User: The target is the Corynebacterium UPF0102 protein FRC0190_01549: MAARHNHYLAVLGEDFVAQQYANEGYDITARNVAFSVGEIDIIATSPQGEVVFIEVKTRSSSLMDAAEAVTPTKMRKIHRAASIWLQGKPFADIRFDVVAVHVDEYGELDMTRYQGVEYGAC
The starting design is an 89-residue minibinder: NKKEKIVEKIIDFLKKEFGFDDDDDSFSSLTKILYDVVYDDDDDDDLDEFYDILFNYVYLFFYLYFKKNIKKFKKAIKKLKKFFKKLRR

Here is the predicted structure of the unmutated complex.
């Protein structure tokens, strides 16, 4: 029951984030891209051609919102997947974003965006 | 340790071929990442995956480092592929 609820929350959060980026003019290029060595939740492309690799973290508790950070291990998996995804494609400016999604007691979603997370900051 | 020596060879290659040094913050960050792969909870016997992971970290480093000079990026990737081909044999 708890595991199924957490999966449902993750899907809701990813859909919410994809919609927010789309509303800002991004093309949602791919979702749930997985390789043996890493994965990416969302890949979005701006109208100017900047490719954004997005990690989404969704939760219903606000107690840990300020303290929760993307771990170095998660960022490394995103970096590996991005490297593989980029190979064979036209060169583009790239960016890594982390988005925390909070679902309140009424089912309303809110997000905090950390744009431009530096390579190697992990 | 065998994996540590592989990382050492990659770092030496990068320093000699491209002139990177430990005072460069982005190169220092890459160096830390490559060594962290050695110390991760990975299977020691899966060298093919290990090489692929290291290659992709250096690939992304070049992508970000040379992004304004696509010709240098492509040349760097060609050299990297040749080096890894020799390293894996």
């Amino acid at each position: 029951m708890a595991a199924r609820h957490n999966h449902y929350l993750a899907v809701l959060g990813e859909d919410f984030v994809a919609q927010q980026y789309a509303n800002e003019g991004y093309d949602i290029t791919a979702r749930n891209v997985a390789f043996s060595v890493g994965e990416i939740d969302i890949i979005a492309t701006s109208p100017q051609g900047e490719v954004v690799f997005i990690e989404v973290k969704t939760r219903s508790s606000s107690l840990m919102d300020a303290a929760e950070a993307v771990t170095p291990t998660k960022m490394r998996k995103i970096h590996r997947a991005a490297s593989i995804w980029l190979q064979g494609k036209p060169f583009a400016d790239i960016r890594f974003d982390v988005v925390a999604v909070h679902v309140d007691e009424y089912g309303e979603l809110d997000m905090t965006r950390y744009q431009g997370v530096e390579y190697g900051a992990c | 340790n065998k994996k540590e020596k592989i990382v050492e060879k990659i770092i030496d290659f990068l320093k000699k071929e491209f002139g990177f040094d430990d005072d460069d913050d982005s190169f220092s960050s890459l160096t830390k990442i490559l060594y962290d792969v050695v110390y991760d909870d990975d299977d020691d016997d899966d060298l093919d995956e290990f090489y692929d992971i290291l290659f992709n970290y250096v690939y992304l480093f070049f992508y970000l480092y040379f992004k304004k000079n696509i010709k240098k990026f492509k040349k760097a990737i060609k050299k990297l592929k040749k080096f890894f081909k020799k390293l894996r044999r």
How does it sit on the target?

Expert: The binder's third helix supplies most of the interface, running from target V37, along the helix bearing R80 and S83, to a hydrophobic patch around F91 and I94. Binder D36 and D40 form salt bridges with target R76. All structures here are computed, and effects on binding are predicted from them rather than measured. Each mutant is compared with the parent sequence, meaning the best design so far.

User: Binder E49 rests against target V37, and L64 against I94 and Y119. What is the verdict on E49F with L64N?

Expert: Strongly detrimental, by prediction. The mutant has no reliable placement. A polar asparagine may suit that hydrophobic patch poorly, but either mutation could be responsible.

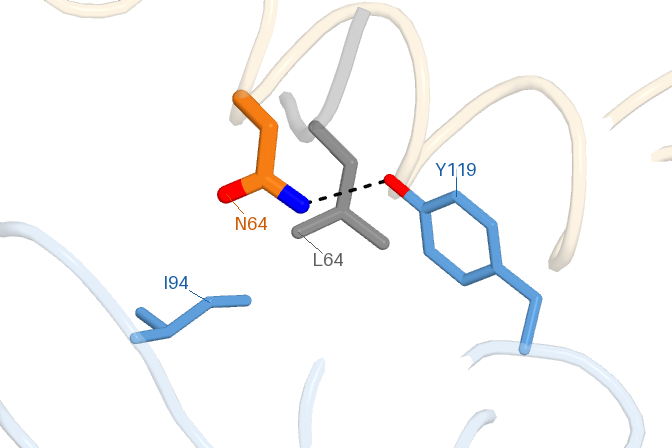
L64N beside target I94 and Y119, with the old side chain gray, the new one orange and target residues blue. The close-ups each come from a single predicted structure, whose polar contacts are dashed; some don't hold up in repeat predictions, and the text doesn't count them.

User: Binder Y59 touches target Q87, while Y63 meets L86, F91 and I94 and hydrogen-bonds to the A92 backbone. Relative to the parent sequence, would Y59Q with Y63V be expected to raise or lower binding?

Expert: Lower it, most likely by a lot. No convincing complex emerges, perhaps because losing both rings removes too much contact surface.

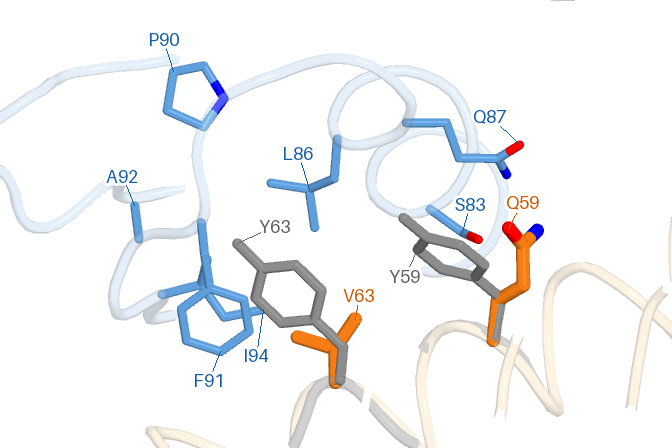
Y59Q and Y63V overlaid on the earlier pose, near target L86, Q87, F91 and I94.

User: Would the binder bind better or worse after Y59K alone, replacing the ring against target Q87?

Expert: Much worse, the prediction suggests. The binder's position becomes uncertain. A flexible, charged lysine probably cannot reproduce the ring's flat contact.

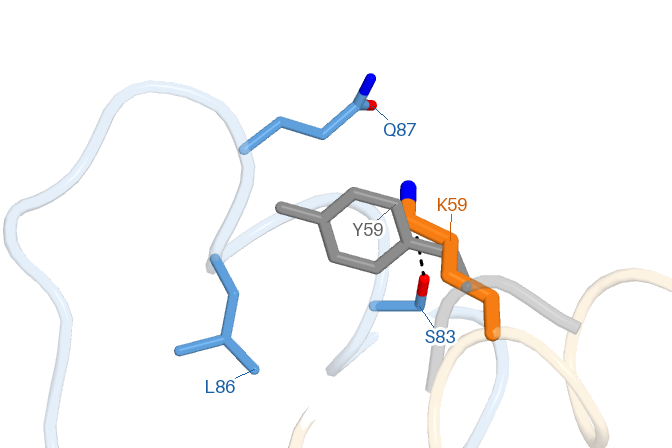
Y59K near target S83, L86 and Q87.

User: Binder D36 pairs with target R76, and K67 leans on F91. Verdict on D36Q with K67I?

Expert: Detrimental, as modelled. I67 contacts target F91 and D93, but Q36 only grazes R76. The lost salt bridge is a plausible cause, though the mutations are not separated.

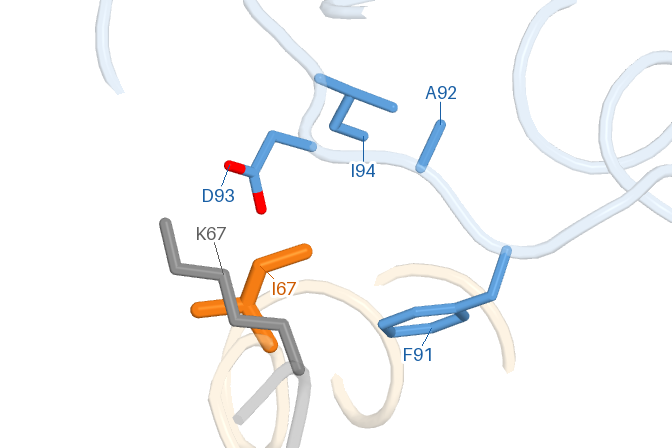
K67I near target F91, A92, D93 and I94.

User: Binder D40 also pairs with target R76, and N56 hydrogen-bonds to S83 and Q87. Should D40Q with N56H raise or lower binding?

Expert: A steep drop is predicted, with no dependable bound arrangement. Glutamine removes a charge and the bulkier histidine may disrupt the hydrogen bonds; either could matter.

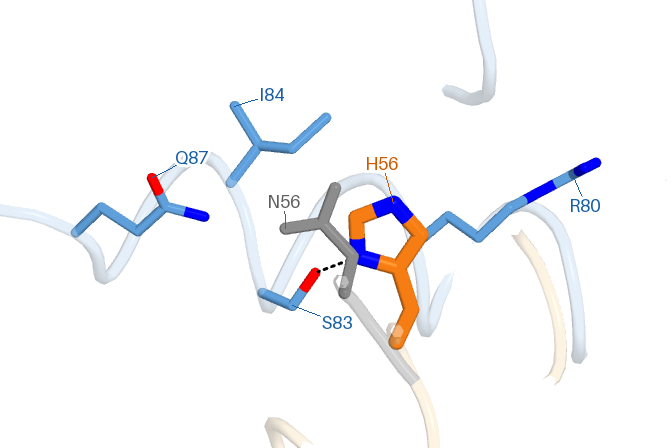
N56H among target R80, S83, I84 and Q87.

User: Better or worse after Y63M, replacing the tyrosine that meets target L86, F91, A92 and I94?

Expert: Far worse in the prediction, which settles on no clear pose. Methionine is hydrophobic too, so the site appears to need the ring, its hydroxyl, or both.

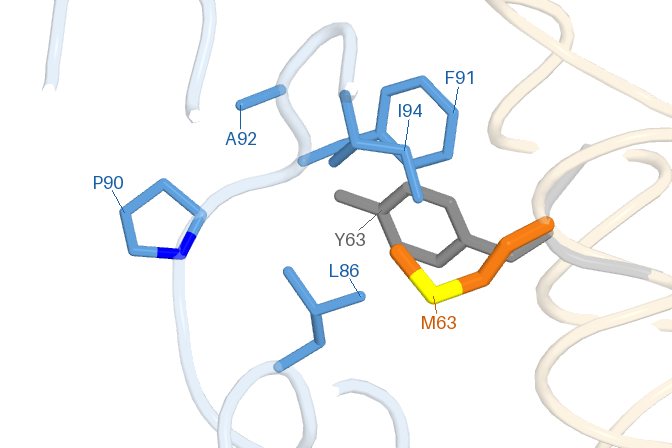
Y63M overlaid on the earlier pose, near target L86, F91, A92 and I94.

User: Binder L60 nestles against target H79, F96 and Y119. Verdict on L60I?

Expert: Predicted to be severely detrimental. The binder no longer docks convincingly. Isoleucine matches leucine in size, which suggests that shape matters here.

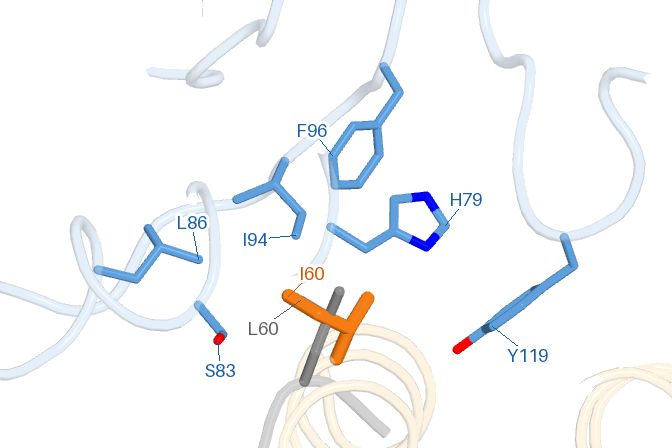
L60I near target H79, F96 and Y119.

User: Binder D45 lies in a loop without steady target contact. Would D45Y be expected to raise or lower binding?

Expert: Raise it, most likely, so D45Y enters the parent sequence. Y45 makes no lasting contact either, but binder D43 gains a salt bridge with target K77. The effect may be indirect, through a shift in the loop.

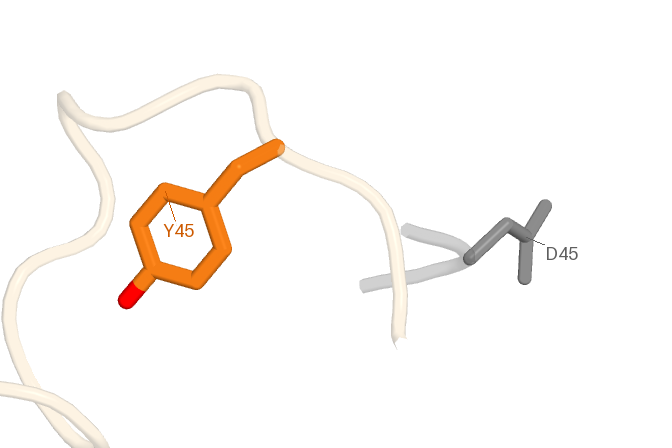
D45Y with the old binder overlaid on the new pose and no target residue close enough to draw.

User: In this new parent sequence, Y59 still touches target Q87. Better or worse after Y59K?

Expert: Much worse again, by prediction, with no trustworthy placement. The altered loop apparently cannot compensate for losing the ring.

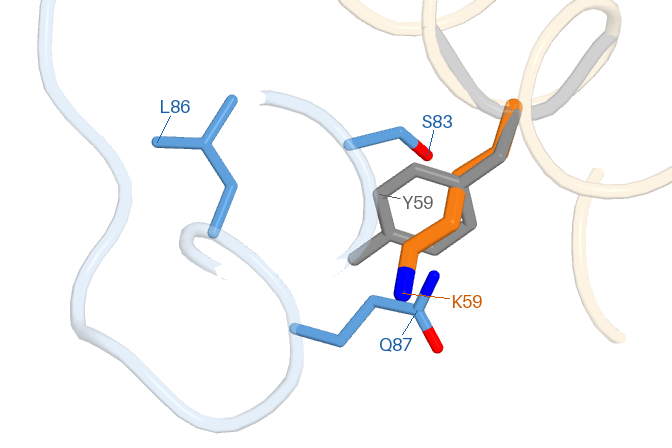
Y59K overlaid on the earlier pose, near target S83, L86 and Q87.

User: Binder N56 hydrogen-bonds to target S83 and Q87 and touches I84, while L60 meets H79 and F96. Verdict on N56S with L60Y?

Expert: Highly detrimental, as computed. The pose is unresolved. Serine may be too short for those bonds, or tyrosine too large for the leucine's space.

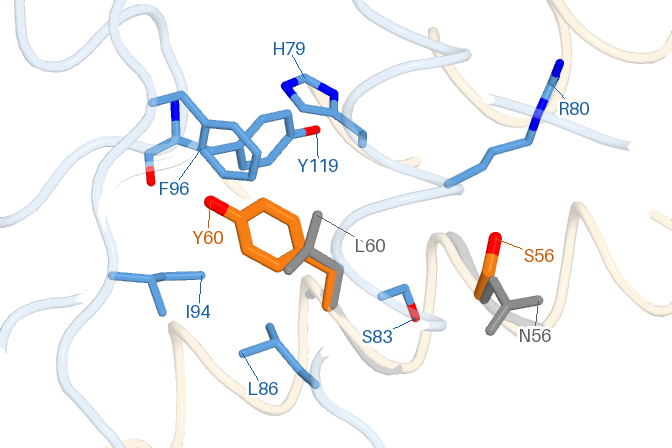
N56S and L60Y overlaid on the earlier pose, near target H79, S83 and F96.

User: Would Y63R, replacing the ring among target L86, F91 and I94, raise or lower binding?

Expert: It is expected to lower it sharply. No credible complex forms, plausibly because a charged side chain fits this hydrophobic patch poorly.

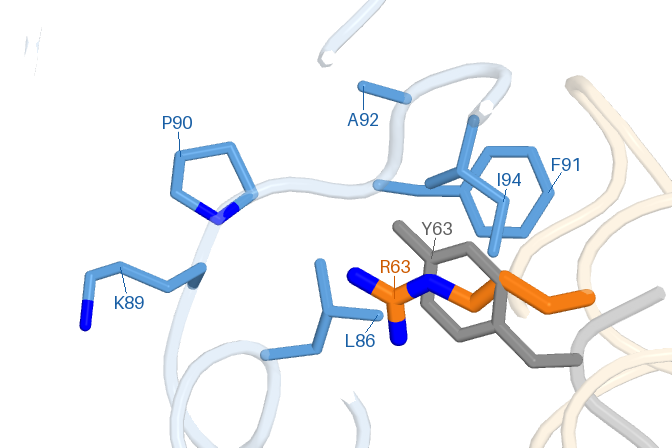
Y63R near target L86, F91, A92 and I94.

User: Binder D40 now only brushes target R76. Better or worse after D40T?

Expert: Neither; predicted binding is similar, and the parent sequence stays. T40 hydrogen-bonds to target R76, perhaps exchanging one modest contact for another.

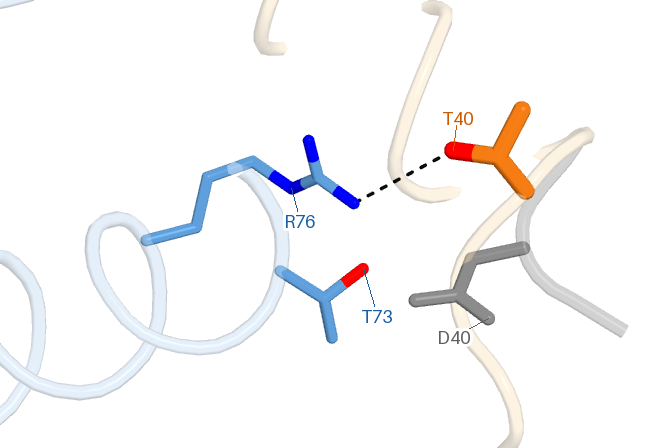
D40T beside target T73 and R76.

User: Verdict on Y59Q alone, changing the tyrosine against target Q87?

Expert: Very detrimental, according to the prediction. Q59 scarcely reaches target S83 and Q87. Binder K67 gains contacts with target E50, D93 and I94, but binder D43, I53 and Y63 lose their links to K77, V37 and A92, respectively. The ring may help position the whole helix.

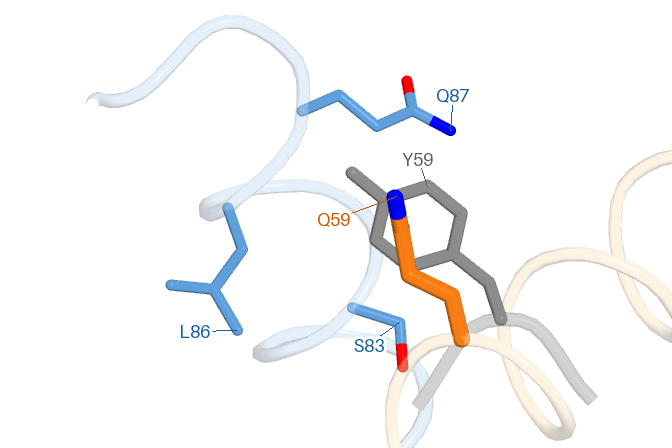
Y59Q near target S83, L86 and Q87.

User: Binder Y45 has no steady partner, while I53 touches target V37 and R80. Should Y45F with I53A raise or lower binding?

Expert: Raise it, the prediction says, and both are carried forward. F45 lies against target V37 and R80, A53 just skims R80, and binder D43 forms a salt bridge with R80. The small alanine may make room for the ring, though neither mutation can be credited alone.

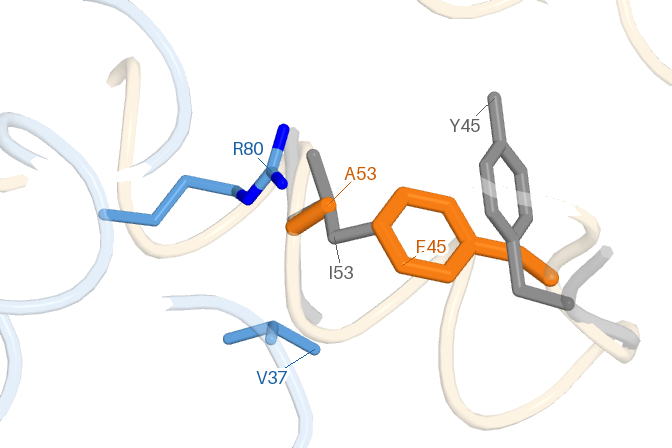
Y45F and I53A beside target V37 and R80.

User: Binder L64 contacts target I94 and Y119. Better or worse after L64F?

Expert: Worse, as modelled. F64 keeps both contacts and adds target F96, but binder K68 loses a salt bridge with target D93. The larger ring may nudge its neighbours out of place.

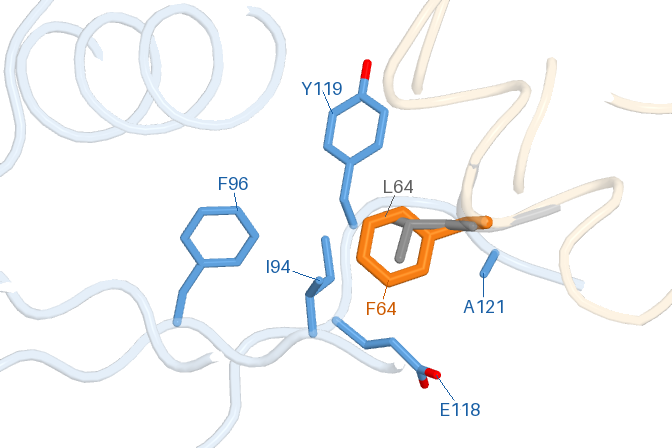
L64F near target I94, F96 and Y119.

User: Binder Y63 retains its contacts with target L86, F91, A92 and I94. Verdict on Y63M in this parent sequence?

Expert: Again predicted to be strongly detrimental. The docking is uncertain, suggesting that the gains elsewhere cannot replace this tyrosine.

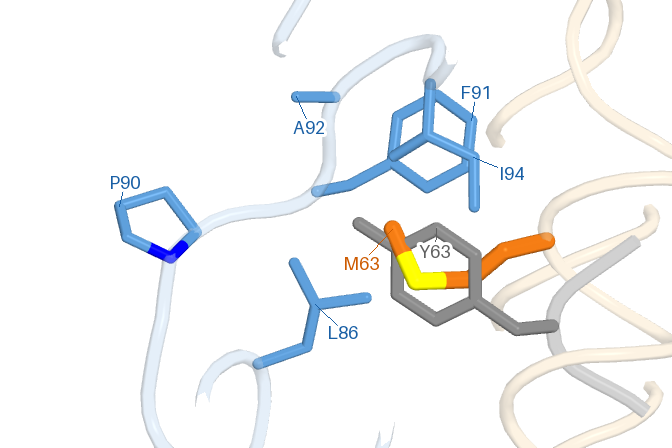
Y63M near target L86, F91, A92 and I94.

User: Binder Y59 meets target Q87, and L60 currently touches H79 and Y119. Would Y59Q with L60V be expected to raise or lower binding?

Expert: Lower it, most likely. Q59 hydrogen-bonds to target S83, and V60 touches H79, S83 and F96. Binder L64 gains target E118, and K67 gains E50 and D93. However, binder D43 loses its bridge to R80, F45 its contact with V37, and N56 its backbone bond to S83. The binder seems to shift into a less favorable fit.

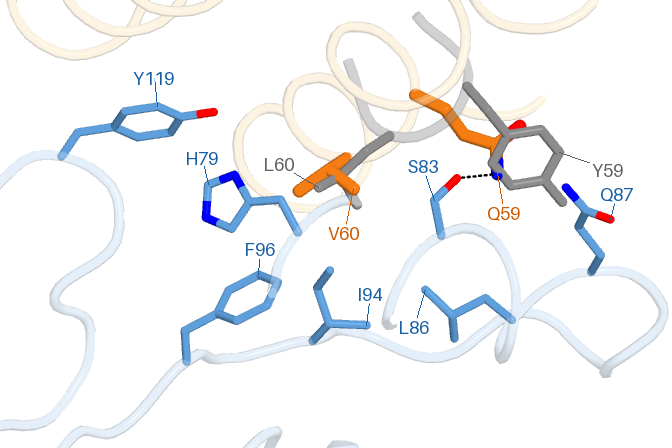
Y59Q and L60V near target H79, S83, Q87 and F96.

User: Binder F61 makes only glancing contact with target Y119. Better or worse after F61L?

Expert: Neither; computed binding is about the same, so F61 stays. L61 has no steady contact, and binder K68 loses its bridge to target D93. The position appears peripheral, and that bridge alone may count for little.

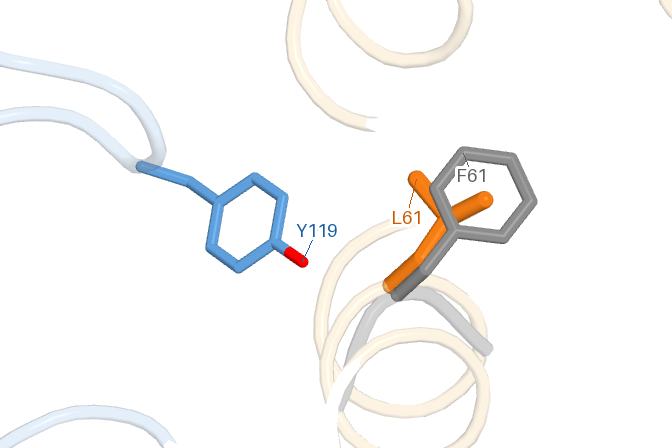
F61L beside target Y119.

User: Binder Y57 lies against target R76 and R80 and hydrogen-bonds to both, while its backbone bonds to Y119. Verdict on Y57D?

Expert: Beneficial, by prediction, and it is kept. D57 forms a salt bridge with target R80. Binder A53 settles against V37 and R80, and N56 against R80, although F45 loses that arginine. A short acidic side chain probably complements the charge while letting the helix sit closer.

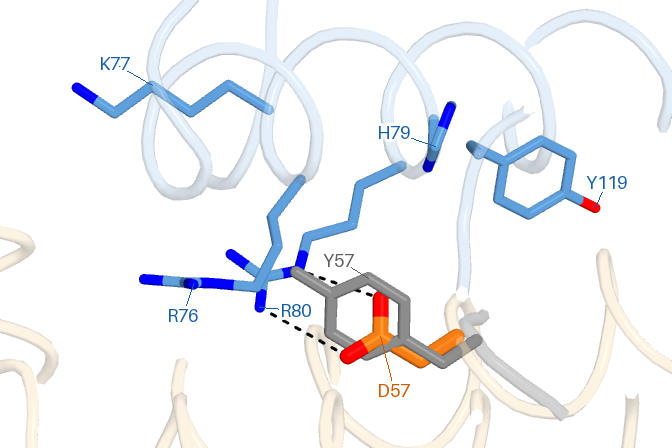
Y57D near target R76, R80 and Y119.

User: Which design is best overall?

Expert: The one carrying D45F, I53A and Y57D, which has a confidently modelled interface and is predicted to bind far better than the start: NKKEKIVEKIIDFLKKEFGFDDDDDSFSSLTKILYDVVYDDDDDFDLDEFYDALFNDVYLFFYLYFKKNIKKFKKAIKKLKKFFKKLRR

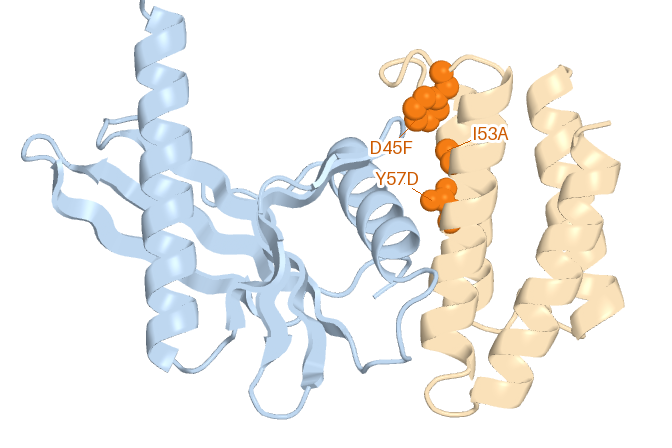
The final complex, with the target pale blue, the binder pale orange and side chains that differ from the start as orange spheres.

User: What does this target want from a binder?

Expert: The predictions favor a helix with tyrosine at 63, meeting target L86, F91, I94 and the A92 backbone, and tyrosine at 59 against target Q87. Leucines suit binder positions 60, beside target H79 and F96, and 64, beside I94 and Y119. Asparagine at 56 supplies hydrogen bonds to target S83 and Q87, though no mutant isolates its contribution.

They also favor acidic partners for the target's arginines: binder D57 for R80 and probably D36 for R76, while position 40 tolerates threonine. Near target V37, the favored pair is binder F45 with a small A53.

The changes to avoid, on these predictions, are replacing either key tyrosine, reshaping L60 and enlarging L64, even when the new side chain is hydrophobic.